User: The target is a DUF2804 family protein from an Eisenbacteria bacterium.

Target sequence: MRLERIDRAAAVRADFRGGVVTPVAFRLDGREHRIARVNARWIDRAARHPCFFFSVTADSGDVYQLQLQGADMVWRVDSVSLEG

Starting binder: GMSEEVERQFEIMDEYLERVLEENPDISEEQIEILEELFEQARERILDGKGIEVELTEEGDLRIINNWDEIQ

The structures and binding outcomes here are all predictions, with no experimental measurements behind them.

With serine in place of Gln41, does the binder hold onto the target as well as before?

Reply: Yes, it is predicted to hold just as well. In the binder's second helix, glutamine rests against target Ala71 and Met73, while serine instead hydrogen-bonds to the target's Gly70 backbone. The exchange looks even, so the starting design remains the baseline.

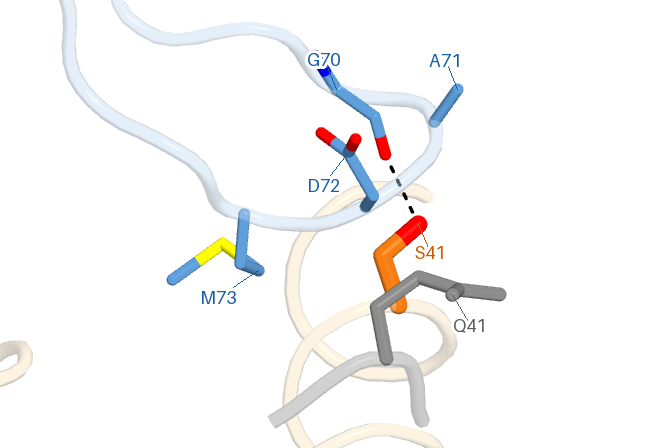
Serine (orange) in place of Gln41 (gray), with target Gly70, Ala71, Asp72 and Met73 in blue. The close-ups each come from a single predicted structure, whose polar contacts are dashed; the text goes by what most predictions agree on, which may be fewer bonds.

User: Tell me whether aspartate in place of Ile34 affects binding.

Reply: It seems to: predicted binding improves. Isoleucine, also in the second helix, lies against target Phe52. Aspartate keeps that contact and adds a salt bridge to target Arg45, probably helping by giving the arginine a polar partner. Binder Leu38 also gains target Leu68, while binder Ile71 leaves target Ala11. Asp34 enters the baseline.

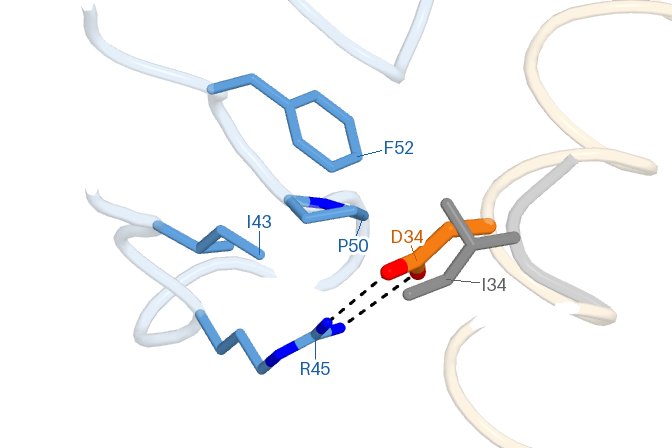
Aspartate in place of Ile34, with target Arg45 and Phe52.

User: Should I prioritize leucine in place of Glu37?

Reply: Yes, predicted binding rises. Glutamate hydrogen-bonds to target His49, whereas leucine nestles against His49, Pro50 and Gly70 in the target's loops. Covering this patch with a nonpolar side chain seems worth more than the hydrogen bond. Binder Asn67 also reaches target Ala11. Leu37 joins the baseline.

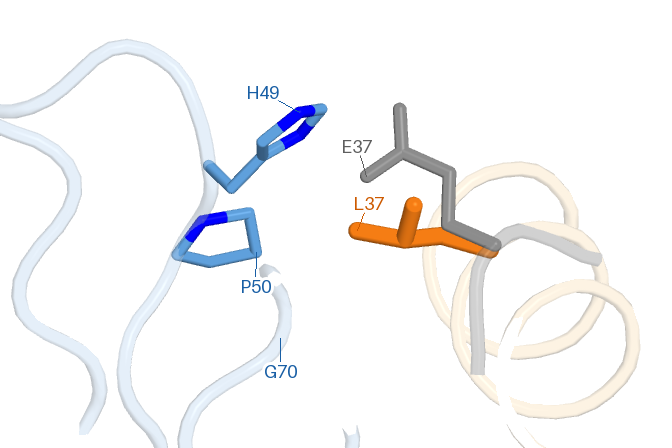
Leucine in place of Glu37, with target His49, Pro50 and Gly70.

User: Say whether tyrosine in place of Leu62 hurts or helps.

Reply: It hurts predicted binding severely. Leu62, in the binder's second strand, meets target Phe16 through both backbone hydrogen bonding and side-chain contact. Tyrosine keeps only the backbone pairing, and binder Leu38 loses target Phe16 and Met73. The rigid ring probably fits poorly and disturbs its neighbors. The baseline keeps leucine.

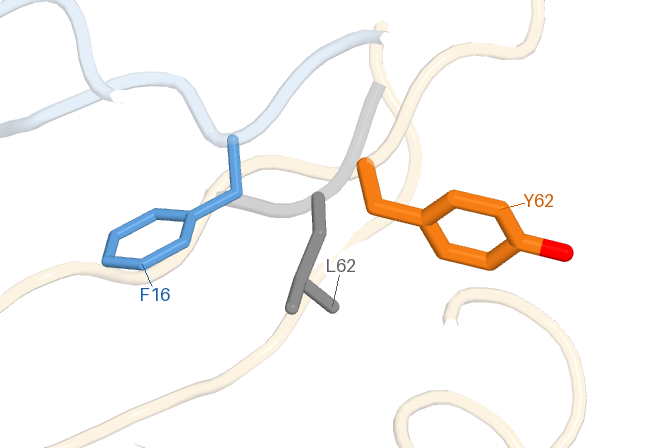
Tyrosine in place of Leu62, with target Phe16.

User: Does the binder hold on as well with serine in place of Ile65?

Reply: Yes, and the prediction is even better. On the same strand, isoleucine only grazes target Val12 and Arg13. Serine hydrogen-bonds to that arginine, so a small polar group seems more useful here, even though binder Leu38 loses target Phe16. Ser65 goes into the baseline.

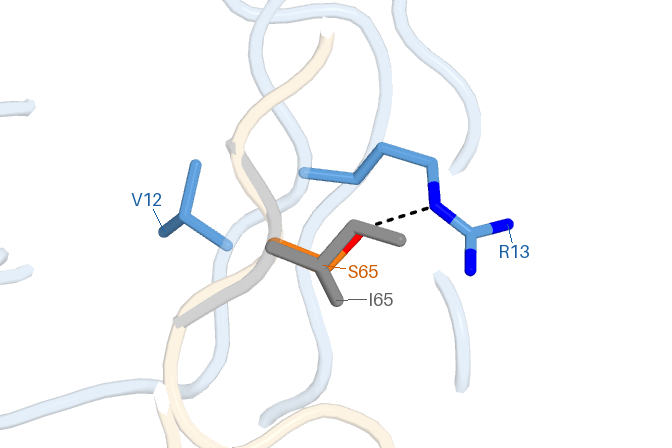
Serine in place of Ile65, with target Val12 and Arg13.

User: Does threonine in place of Asn66 affect binding?

Reply: It doesn't appear to in the predictions. Threonine retains asparagine's backbone pairing with target Val12 and its contact with target Trp75. It gives up a hydrogen bond to the target's Met73 backbone, but the binder's own Arg45 makes one there, perhaps compensating. The baseline keeps asparagine.

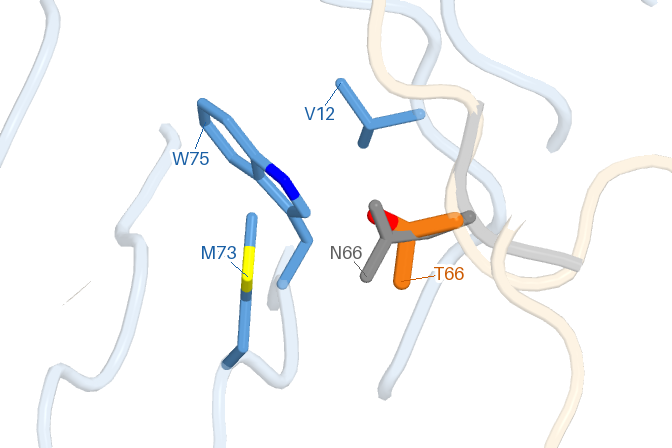
Threonine in place of Asn66, with target Val12, Met73 and Trp75.

User: Should I prioritize tyrosine in place of Thr57?

Reply: There is no particular reason to, as predicted binding is unchanged. From the binder's first strand, threonine brushes target Asp15, and tyrosine leans on it more fully. Binder Leu62 meanwhile loses its side-chain contact with target Phe16, and the changes bring no net benefit. Thr57 stays.

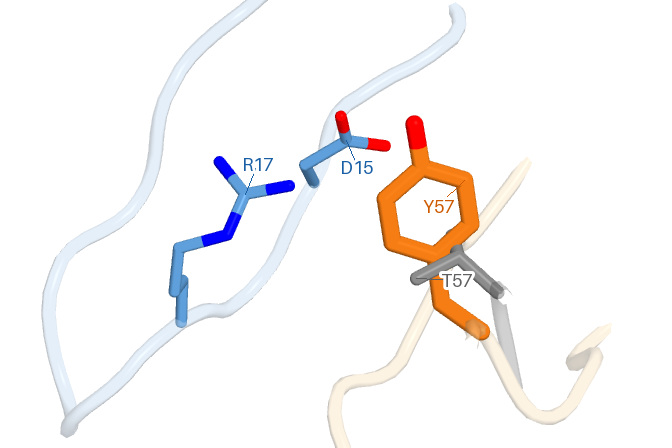
Tyrosine in place of Thr57, with target Asp15 and Arg17.

User: Does leucine in place of Arg63 hurt or help?

Reply: Neither, by prediction. The binder's arginine forms a salt bridge with target Asp15 but also lies against the like-charged target Arg13. Leucine only skims this surface, so losing the attraction and the repulsion together may cancel out. The baseline keeps arginine.

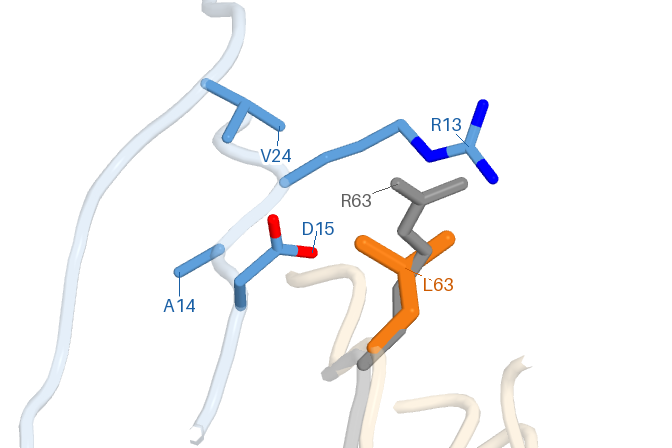
Leucine in place of Arg63, with target Arg13, Ala14, Asp15 and Val24.

User: With glycine in place of Asn67, does the binder still hold on as well?

Reply: Yes, it is expected to. This loop asparagine sits against target Ala11, which glycine hardly reaches, while binder Leu38 regains target Phe16. The asparagine side chain appears dispensable, but the baseline is unchanged.

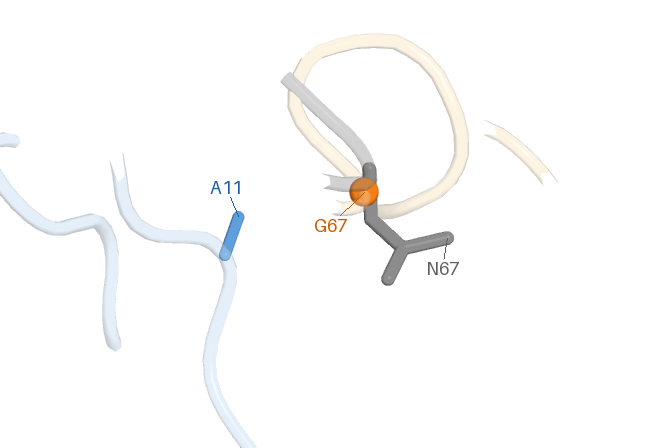
Glycine in place of Asn67, with target Ala11.

User: Tell me whether asparagine in place of Gln72 affects binding.

Reply: No effect is predicted. At the binder's C-terminus, neither amide makes lasting contact with the target, so shortening it plausibly matters little. Gln72 stays.

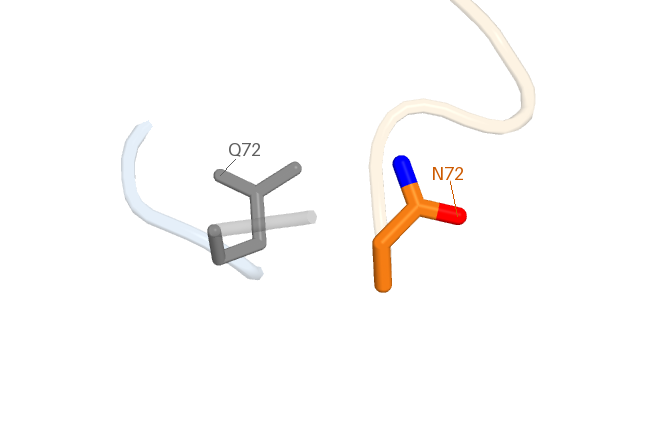
Asparagine in place of Gln72, with the old binder overlaid on the new pose and no target residue near enough to draw.

User: Should I prioritize asparagine in place of the binder's Val20?

Reply: No, predicted binding falls. Valine, in the first helix, covers the target's Gly18 and Gly19. Asparagine touches only Gly18, and binder Gln31 loses its hydrogen bond to the Gly19 backbone. Glycines leave their backbone open to close packing, which a compact nonpolar residue probably supplies better. The baseline keeps valine.

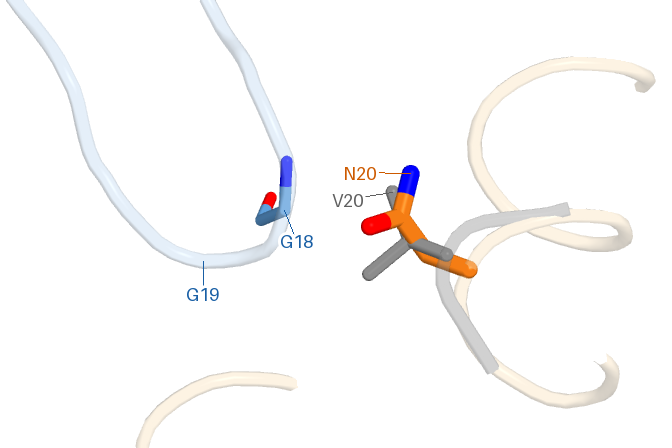
Asparagine in place of binder Val20, with target Gly18 and Gly19.

User: Say whether arginine in place of Gln41 hurts or helps.

Reply: Neither, in the model. In the current baseline, glutamine touches target Ala71 and Asp72. Arginine keeps both and hydrogen-bonds to the Ala71 backbone, while binder Ala42 loses target Met73. Given the serine result, this position seems tolerant of polar residues of different lengths. Gln41 stays.

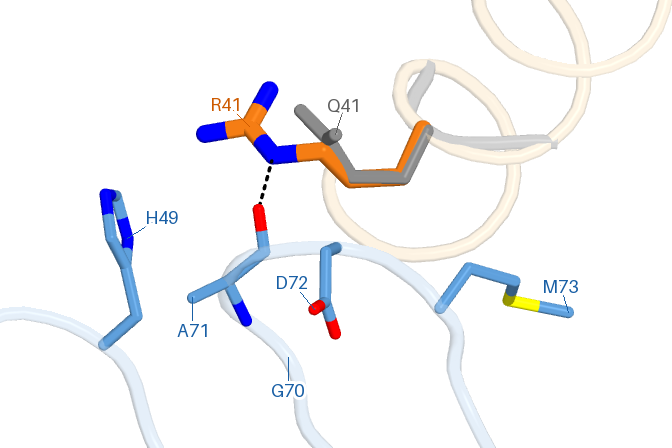
Arginine in place of Gln41, with target Ala71, Asp72 and Met73.

User: Does the binder hold on as well with arginine in place of Asn66?

Reply: No, it is predicted to hold less well. Like threonine, arginine keeps the target's Val12 and Trp75 but loses the hydrogen bond to its Met73 backbone. This time binder Arg45 does not step in. That, or arginine's length and charge, may explain the difference. The baseline keeps asparagine.

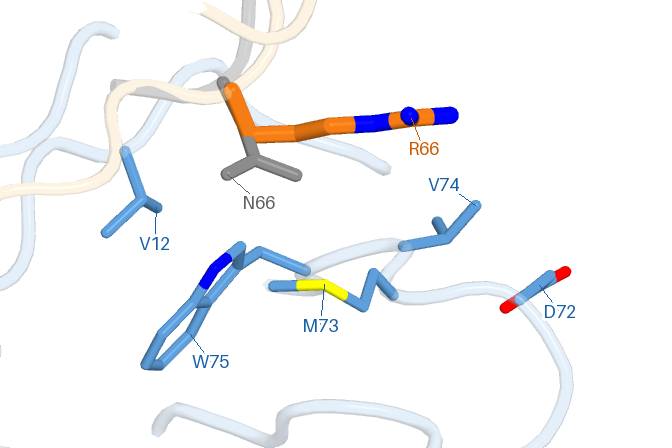
Arginine in place of Asn66, with target Val12, Met73 and Trp75.

User: Does alanine in place of Gln31 affect binding?

Reply: Not detectably in the predictions. Alanine drops this helix residue's hydrogen bond to the target's Gly19 backbone and makes no lasting contact instead. Losing that bond is therefore unlikely to explain the earlier setback at binder position 20 by itself. Gln31 stays.

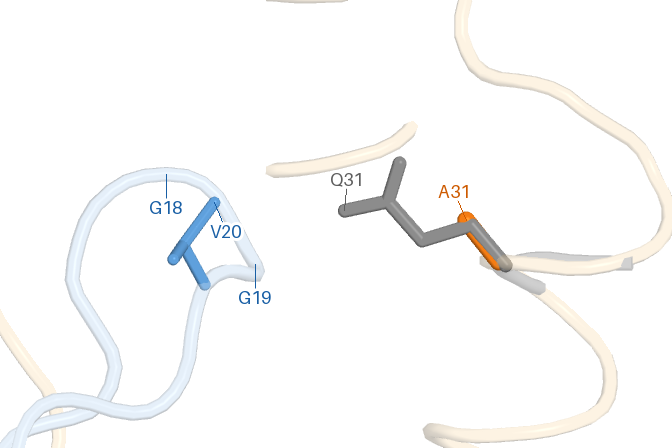
Alanine in place of Gln31, with target Gly18, Gly19 and Val20.

User: Should I prioritize methionine in place of Leu62?

Reply: Not especially, since computed binding is about the same. Methionine preserves both the backbone pairing and the side-chain contact with target Phe16, although binder Tyr16 and Leu35 lose some contacts nearby. Its flexible nonpolar chain presumably fits where tyrosine's ring does not. The baseline keeps leucine.

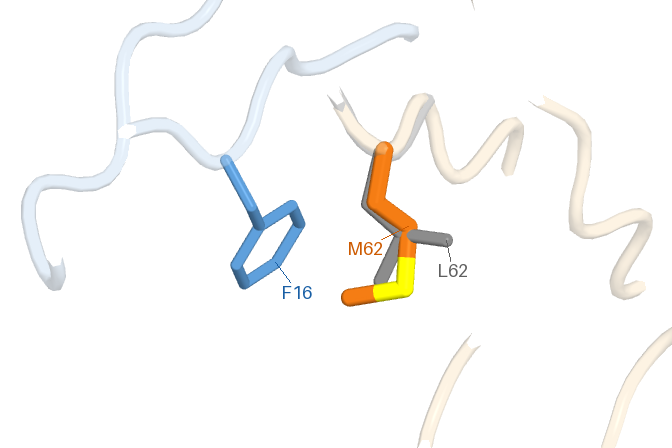
Methionine in place of Leu62, with target Phe16.

User: Does proline in place of Glu30 hurt or help?

Reply: Neither is predicted. Glutamate, early in the second helix, forms a salt bridge with target Arg45, which proline scarcely reaches. Binder Asp34 may be partner enough for that arginine, and proline is often tolerated near a helix's start. Glu30 stays.

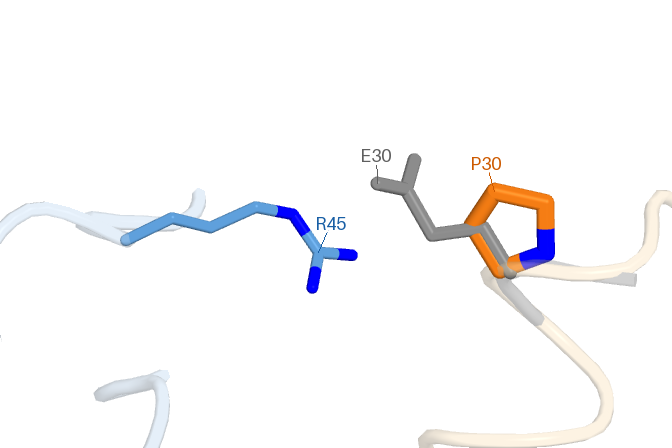
Proline in place of Glu30, with target Arg45.

User: With tyrosine in place of Asp34, does the binder hold on as well?

Reply: Yes, just as well by prediction. Tyrosine trades the salt bridge to target Arg45 for a hydrogen bond, keeps target Phe52 and adds target Ile43 and Pro50. Binder Glu30 and Leu37 each lose some contact. Both aspartate and tyrosine offer the arginine a polar partner, unlike isoleucine, so charge itself seems optional. The baseline keeps aspartate.

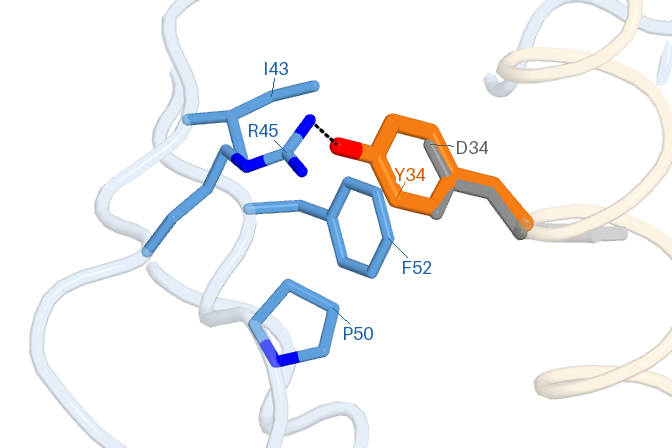
Tyrosine in place of Asp34, with target Ile43, Arg45, Pro50 and Phe52.

User: Which design is best overall, and what does this target want?

Reply: The best carries aspartate in place of Ile34, leucine in place of Glu37 and serine in place of Ile65. It is predicted to bind far better than the start, with a confidently modelled interface.

Final binder: GMSEEVERQFEIMDEYLERVLEENPDISEEQIEDLELLFEQARERILDGKGIEVELTEEGDLRISNNWDEIQ

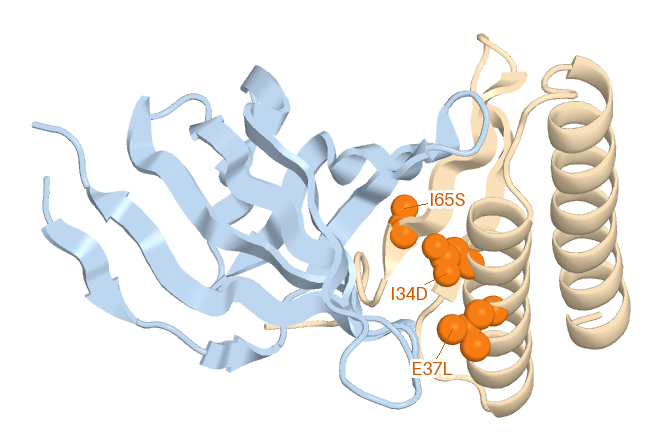
The final complex, with the target in pale blue, the binder in pale orange and the substituted side chains as orange spheres.

The predictions favor a binder strand whose residues 62, 64 and 66 pair with the backbone of target Phe16, Ala14 and Val12. Binder Tyr16, Leu35, Phe39, Leu62 and Ile64 surround target Phe16, and binder Trp68 spreads across the target's strands. Of these side chains around Phe16 and on the strands, only Leu62 is varied, so the others' importance is inferred from contacts.

On the binder, the predictions favor leucine or methionine at 62, a compact nonpolar residue at 20, leucine at 37, and small polar residues at 65 and 66. Position 34 does best with a side chain that touches target Phe52 while bonding to target Arg45. Binder positions 30, 31, 41, 57, 63, 67 and 72 tolerate the substitutions tried. The predictions argue against asparagine at 20, arginine at 66 and, most strongly, tyrosine at 62.